A binder at this site on a Shewanella acetyltransferase has to cover exposed leucines while accommodating the charged groups around them. The surface is mostly helical, with leucines and glutamates surrounding a glycine, and a nearby strand and loops add a lysine, an aspartate, a threonine and another leucine.

Target sequence: MDISVVESFETTGLASSQDVRDALSSLLIDSVDSGASVGFVTPFSHADAMAYWDGVEADINSGMRKLILACDGDEILGCVQLSTTDKRNGLHRGEVEKLMVRTSARGKGIAKKLMLKLEGLALELDRTLIVLDTRKGDVASTLYINLGYSFAGEIPNFALSSSGEYEATVLFYKEL

Starting design, an 80-residue minibinder: SSPAFRQMIKDLVDIYGDLDEPMRKKMYKLIRLIHSKGDKDKPLVKKAARDFAKELKKYGKENGLDVSDLLRKIKEWIAQ

Here is the predicted structure of the unmutated complex.
């Protein structure tokens, strides 16, 4: 299993950029369908997933986002994104987005390996403050605490769930 | 920073995920120093790199982590 930074969808080691988008979309749909805190609600179609990854590709090409993959051969087992700003007052900061691991591959330490690769990338980019938020009660909170992230607060009624109820988000940060 | 400093940072972070938290903290202190001082105070940065290399060598021995390639790269970088 390999952990790598995506330089472009053309160079991921999969057969084509279309294969990359298909594999990433399969992963995103698996995550949404399992109820992961990734910012989407059901129903969530393949077309919705493809549109999301088109946007991610544009941000990678502009330099505002980095995508990290965990792969086993041609299979994408998980991913995480580091988003950054070019605003002069935020050049030290990066945000973790869309940490997800395929349901069939969970419990193998993949999420930890993805986060550690992200921290190394953030250090390379001189982004020494990492911030994130996640749904209150999400199992990912334990992972972040174990990786040395600090709880910064809670915002009630932050996001709409698939049940139609608003849910709180919890904020974490880490200084590198 | 210079291409040499950027390459050294890349070589350091390549093993970041293989370290424990105390050793990762030592690494990001060195990387912070490279970013902030770099060419402005090469002796300070080189001393910090030598100190990190000593800690890394001890860590590798104690934890069964092969760090010989990175140690060689650090020594070559210091010699420039």
């Amino acid at each position: 299993m390999d952990i790598s930074v995506v330089e472009s969808f053309e160079t991921t080691g999969l057969a084509s950029s279309q294969d990359v988008r298909d594999a990433l979309s399969s992963l995103l749909i698996d995550s949404v369908d399992s109820g992961a805190s990734v910012g989407f609600v059901t129903p969530f179609s393949h077309a919705d997933a493809m549109a999301y990854w088109d946007g991610v590709e544009a941000d990678i090409n502009s330099g505002m986002r980095k995508l990290i993959l965990a792969c086993d051969g041609d299979e994408i087992l998980g991913c995480v994104q580091l988003s950054t700003t070019d605003k002069r007052n935020g050049l030290h900061r990066g945000e973790v987005e869309k940490l997800m691991v395929r349901t069939s591959a969970r419990g193998k330490g993949i999420a930890k390996k993805l986060m550690l690769k992200l921290e190394g990338l953030a250090l390379e980019l001189d982004r020494t403050l990492i911030v994130l938020d996640t749904r209150k009660g999400d199992v990912a909170s334990t992972l972040y605490i174990n990786l040395g992230y600090s709880f910064a607060g809670e915002i009630p009624n932050f996001a709409l769930s698939s049940s139609g109820e608003y849910e709180a988000t919890v904020l974490f940060y880490k200084e590198l | 920073s210079s291409p040499a400093f950027r390459q050294m940072i890349k070589d350091l972070v390549d093993i970041y995920g293989d370290l424990d938290e105390p050793m990762r903290k030592k690494m990001y202190k060195l990387i912070r120093l490279i970013h902030s001082k770099g060419d402005k105070d090469k002796p300070l940065v080189k001393k910090a790199a030598r100190d990190f290399a000593k800690e890394l060598k001890k860590y590798g021995k104690e934890n069964g982590l092969d760090v010989s390639d990175l140690l060689r790269k650090i020594k070559e970088w210091i010699a420039q």

All structures and effects on binding described here are computed predictions, not laboratory measurements. Each variant is made from, and compared with, the best design so far, called the incumbent.

The first variant, p.Lys47Glu, reverses a charge in binder helix 3, where Lys47 has no steady contact with the target. It ranks lower than the starting design. No reliable binding pose emerges, a result the interface contacts do not explain.

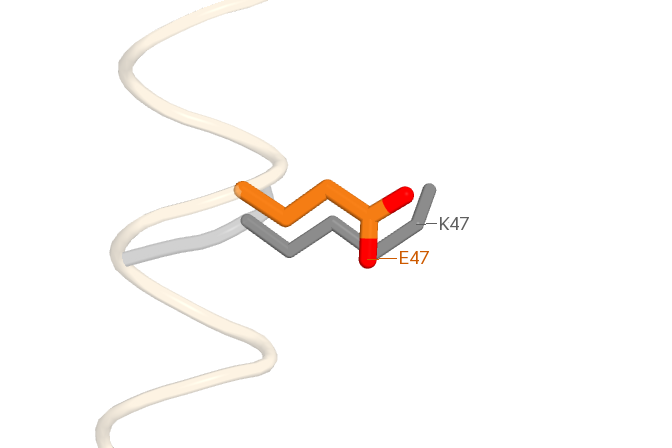
The p.Lys47Glu site, with the old side chain gray and the new one orange; target residues, blue in close-ups, are too distant to appear. The close-ups each come from a single predicted structure, whose polar contacts are dashed; the description keeps to bonds found in a majority of the models.

In helix 2, p.Arg32Met replaces an arginine that rests against target Thr128. Predicted affinity is much lower, and the binder cannot be placed with confidence. Methionine is similarly long and flexible, so the missing feature may be the charged, hydrogen-bonding tip.

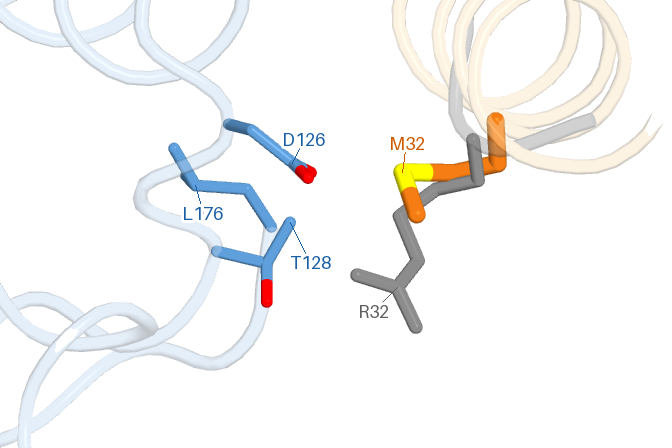
The p.Arg32Met mutation with target Asp126, Thr128 and Leu176.

The mutation p.Arg32Ile puts a branched hydrocarbon in place of the same Thr128 contact. This variant ranks far lower. Its docking is also uncertain, consistent with a need for a polar or cationic group here.

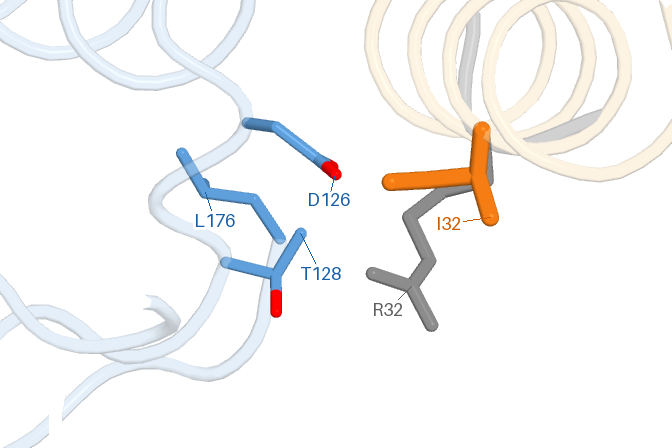
The p.Arg32Ile variant laid onto the incumbent's pose, with target Asp126, Thr128 and Leu176.

With p.His35Ile, helix 2 exchanges a histidine that touches target Asp126 and hydrogen-bonds to the backbone of Leu123. The mutation is predicted to be severely damaging. No dependable arrangement of the complex results, perhaps because an isoleucine side chain cannot donate that hydrogen bond.

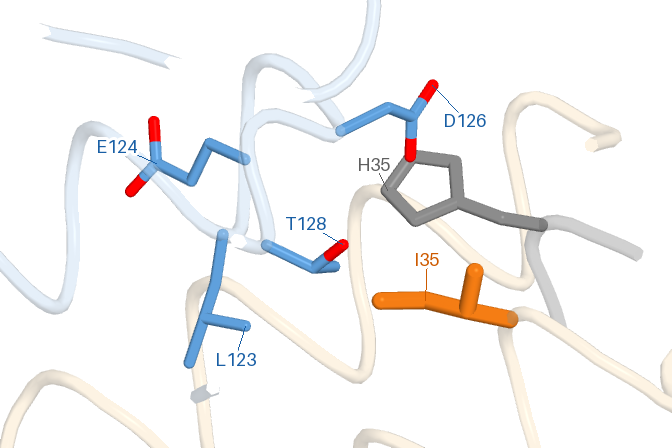
The p.His35Ile mutation with target Leu123, Glu124, Asp126 and Thr128.

In helix 1, p.Val13Ile adds a carbon to the valine lying over target Gly120. It is predicted to destabilize the complex greatly, and the binding mode becomes unclear. Glycine lets a neighbouring helix approach closely, which may leave little room for a larger branched side chain.

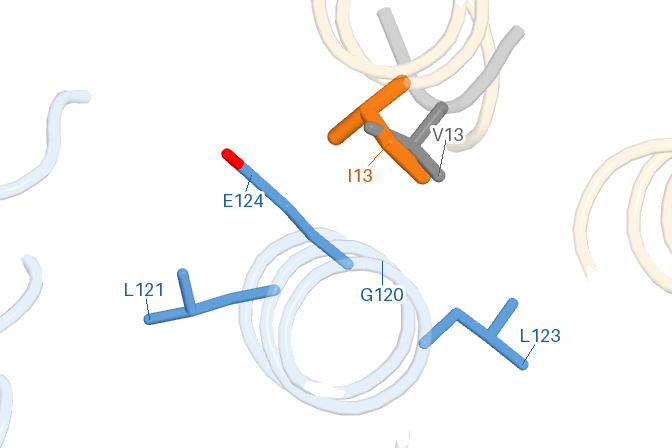
The p.Val13Ile mutation with target Gly120, Leu121, Leu123 and Glu124.

The mutation p.Tyr28Lys replaces a helix 2 aromatic ring that lies against target Leu123 and Leu176. Predicted affinity is much higher, and the variant becomes the incumbent. Lys28 still touches both leucines, although it sits near the like charge of target Lys174. Elsewhere, binder Glu21 loses its salt bridge to Lys174, and binder Arg32 leaves target Thr128. These contacts do not readily explain the gain, but a flexible chain may fit the leucines better than a ring while keeping its charged end in water.

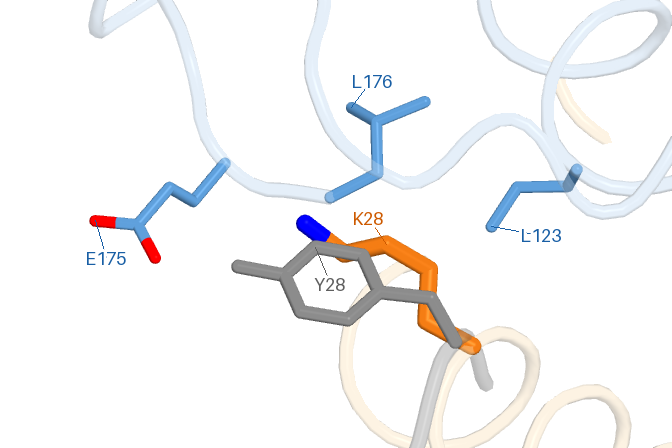
The p.Tyr28Lys mutation with target Leu123, Glu175 and Leu176.

On the Lys28 background, p.Ile31Phe alters another helix 2 residue in contact with target Leu123. The variant ranks far below the incumbent. It has no trustworthy pose, possibly because the rigid ring is too bulky for the space isoleucine fills.

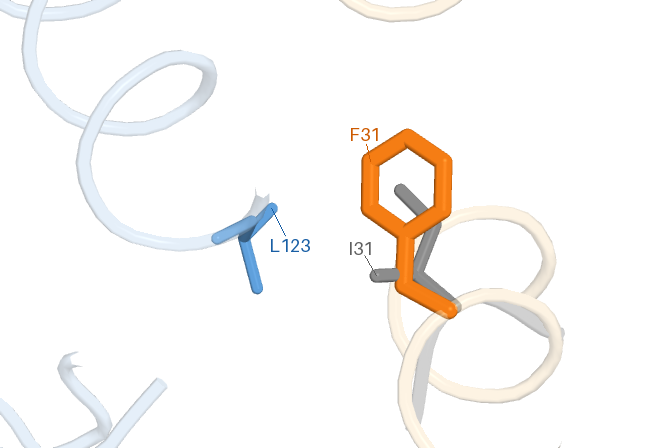
The p.Ile31Phe variant laid onto the incumbent's pose, with target Leu123.

The mutation p.Asp39Glu lengthens an acidic side chain in helix 2 that makes no persistent target contact. It is predicted to be advantageous and is carried forward with Lys28. Glu39 has no persistent contact either, so the interface offers no direct explanation.

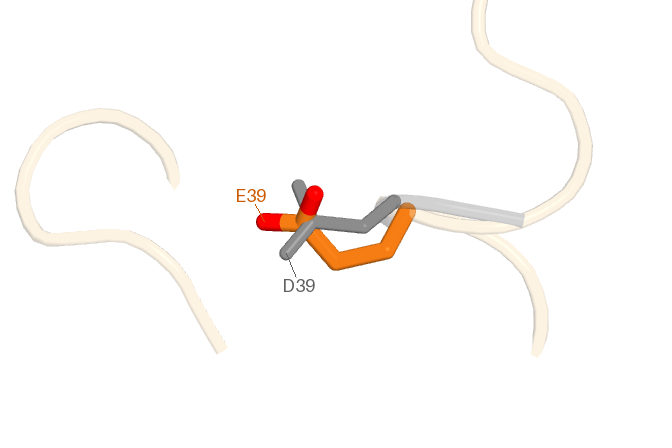
The p.Asp39Glu site, with no target residue near enough to be drawn.

Back over target Gly120, p.Val13Arg trades the compact valine for a long cation. Predicted affinity is lower. Arg13 touches target Gly120 and Leu121 and forms a salt bridge with Glu124, but approaches the positive Lys117. Binder Asp14 gains a salt bridge to that lysine, and binder His35 a hydrogen bond to the Glu124 backbone, while binder Lys10 loses the bridge to Glu124 that it has in the incumbent. Crowding, repulsion and competition for the glutamate may outweigh the additions.

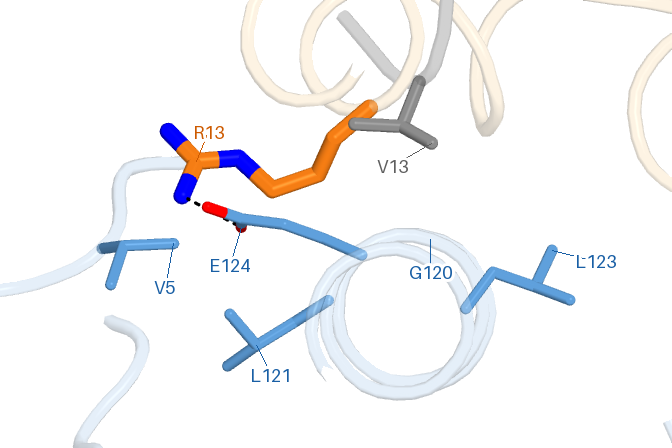
The p.Val13Arg mutation with target Val5, Gly120, Leu121, Leu123 and Glu124.

The mutation p.Gly17Glu adds a side chain where helix 1 only grazes target Leu116. This variant ranks lower. Glu17 does settle against Leu116 and pair with target Lys117, so the cost may lie in fitting a side chain where the helices run close together.

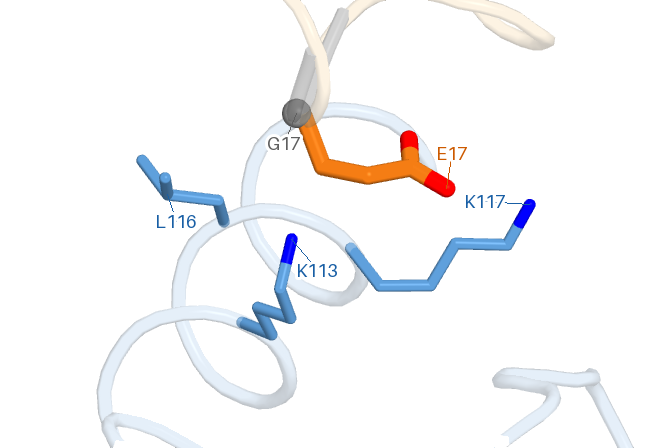
The p.Gly17Glu mutation with target Lys113, Leu116 and Lys117.

In p.Arg32Lys, the outgoing arginine now touches target Leu176 and hydrogen-bonds to its backbone. The swap is predicted to be damaging. Lysine keeps the hydrogen bond but loses the packing. Together with the methionine and isoleucine variants, this suggests that the position benefits from both a donor and arginine's broad tip.

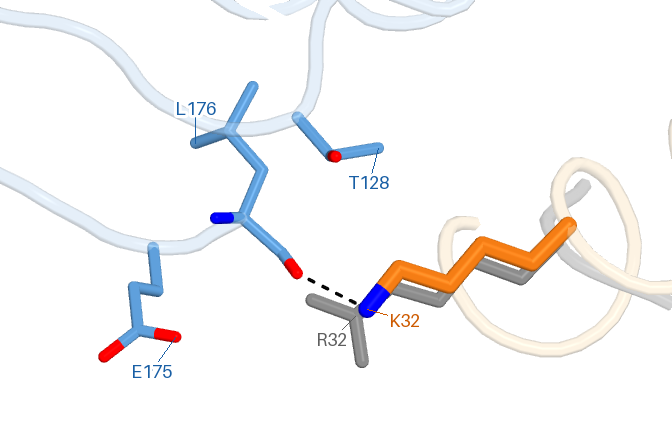
The p.Arg32Lys mutation with target Thr128, Glu175 and Leu176.

The mutation p.Asp14Glu extends a helix 1 aspartate that just brushes target Lys117. Predicted affinity is essentially unchanged, and the incumbent stays. Glu14 forms a salt bridge with that lysine, but its benefit may be offset by lost hydration and side-chain freedom.

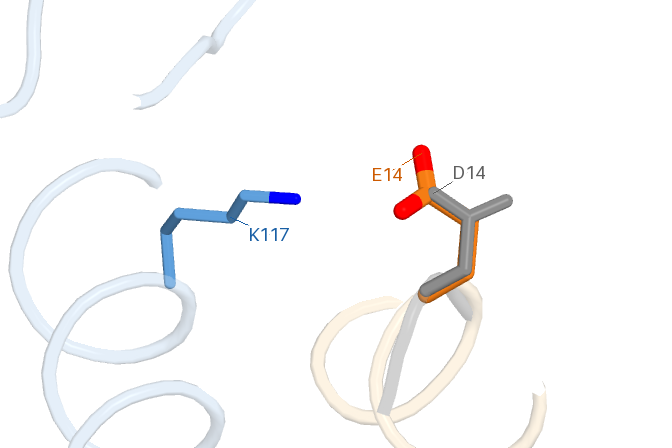
The p.Asp14Glu mutation with target Lys117.

With p.Lys28Arg, a different cation replaces the one lying on target Leu123 and Leu176, near Lys174. The variant ranks higher and becomes the incumbent, retaining Glu39. Arg28 has the same neighbours, including the like charge. Its longer reach and flat guanidinium group may cover the leucines better, though the contacts alone do not show this.

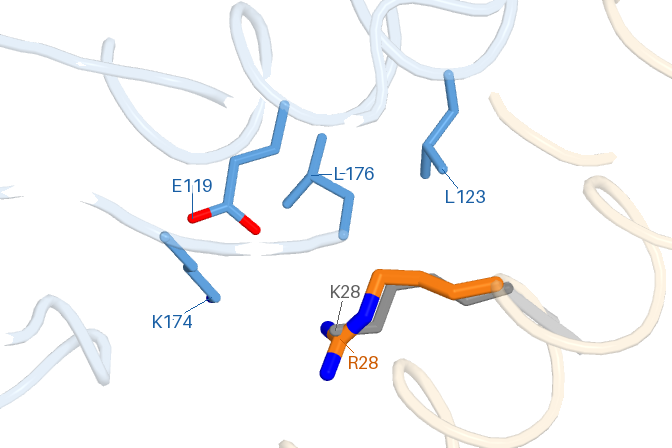
The p.Lys28Arg mutation with target Glu119, Leu123, Lys174 and Leu176.

The mutation p.Gly17Tyr places an aromatic ring at the glycine that skims target Leu116. It is predicted to destabilize the complex strongly. Tyr17 reaches target Ile3, Leu116 and Lys117, yet, as with glutamate, the added bulk probably disturbs the seating of helix 1.

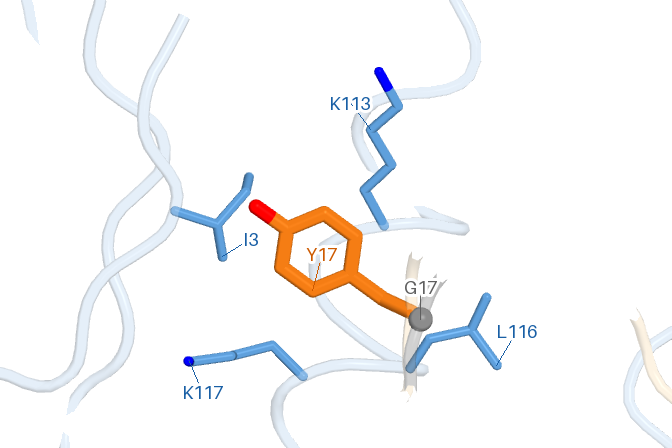
The p.Gly17Tyr mutation with target Ile3, Lys113, Leu116 and Lys117.

In p.Val13Thr, a hydroxyl replaces a methyl of the valine covering target Gly120. The mutation is predicted to be tolerated, with no clear gain, and is not kept. Thr13 stays on Gly120 and also touches and hydrogen-bonds to target Glu124. Preserving valine's size and shape seems to matter more than being wholly nonpolar.

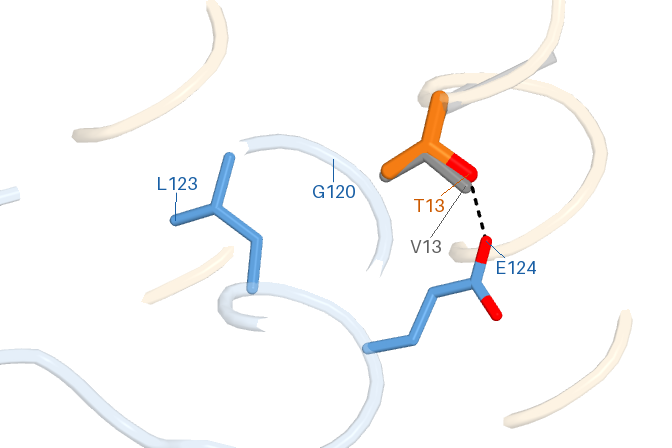
The p.Val13Thr mutation with target Gly120, Leu123 and Glu124.

The mutation p.Arg28Asn substitutes a short, neutral amide for the arginine on target Leu123 and Leu176. Predicted affinity is far lower. Asn28 still meets both leucines, and the like-charge pairing with target Lys174 is gone, so a long, flexible cation appears to be worth more than relief from that repulsion.

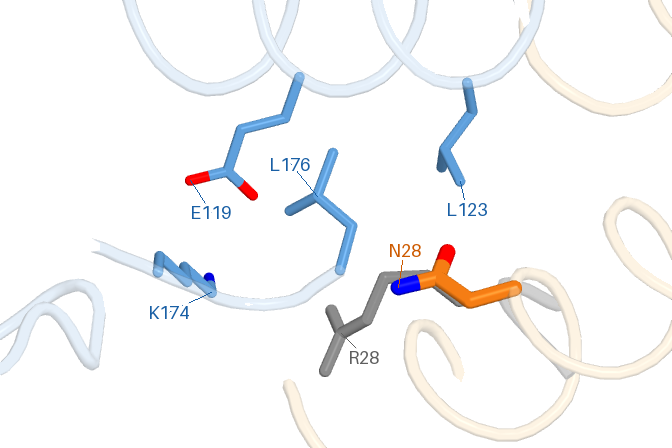
The p.Arg28Asn mutation with target Glu119, Leu123, Lys174 and Leu176.

With p.His35Arg, arginine replaces the histidine that contacts target Asp126 and bonds to the Leu123 backbone. The variant ranks about level with the incumbent, which is retained. Arg35 preserves these contacts, adding a salt bridge to Asp126 and a hydrogen bond to the target's Glu124 backbone, while binder Val13 reaches Leu123. However, Glu124 loses its packing with binder Ile9 and its salt bridge with binder Lys10, so gains and losses plausibly cancel.

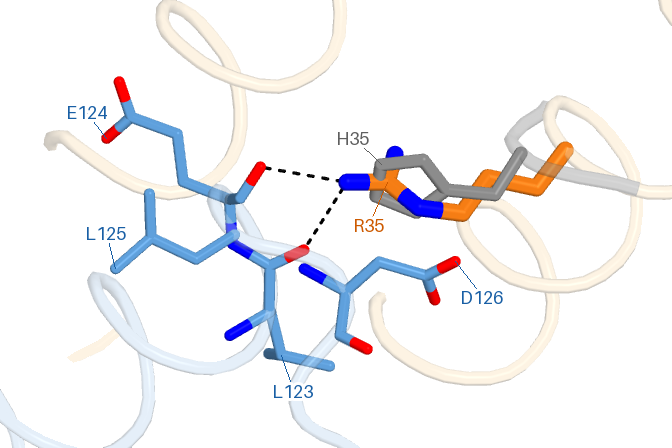
The p.His35Arg mutation with target Leu123, Glu124, Leu125 and Asp126.

The best design overall is p.Tyr28Arg/p.Asp39Glu, which ranks far higher than the start and has a confidently predicted interface.

Final sequence: SSPAFRQMIKDLVDIYGDLDEPMRKKMRKLIRLIHSKGEKDKPLVKKAARDFAKELKKYGKENGLDVSDLLRKIKEWIAQ

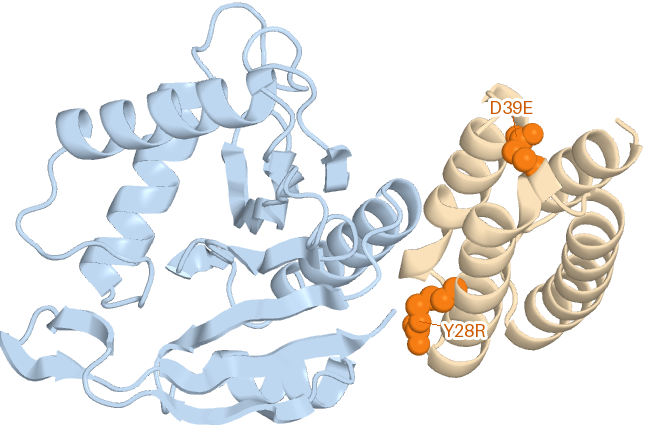
The whole final complex, with the target pale blue, the binder pale orange and the side chains of p.Tyr28Arg/p.Asp39Glu as orange spheres.

For this target, the predictions favor an interface carried by binder helices 1 and 2. On helix 1, Ile9 and Lys10 engage target Glu124, while Tyr16 spans target Leu116, Gly120 and Leu123 and hydrogen-bonds to Glu119. Arg24 of helix 2 also covers Leu116, though none of these binder positions is tested by mutation. The preferred residues where helix 1 approaches closely are small: valine or threonine at 13, and glycine at 17.

On helix 2, the predictions favor a long cation at 28, preferably arginine, across target Leu123 and Leu176. They also favor isoleucine over phenylalanine at 31, arginine at 32 against target Leu176, and a donor such as histidine or arginine at 35 for the target's Leu123 backbone. Away from the interface, binder Glu39 and Lys47 are preferred for reasons that remain unclear. The modelled results argue against extra bulk at 13, 17 and 31, against tyrosine or asparagine at 28, and against nonpolar side chains at 32 and 35. An added salt bridge does not by itself ensure higher predicted affinity.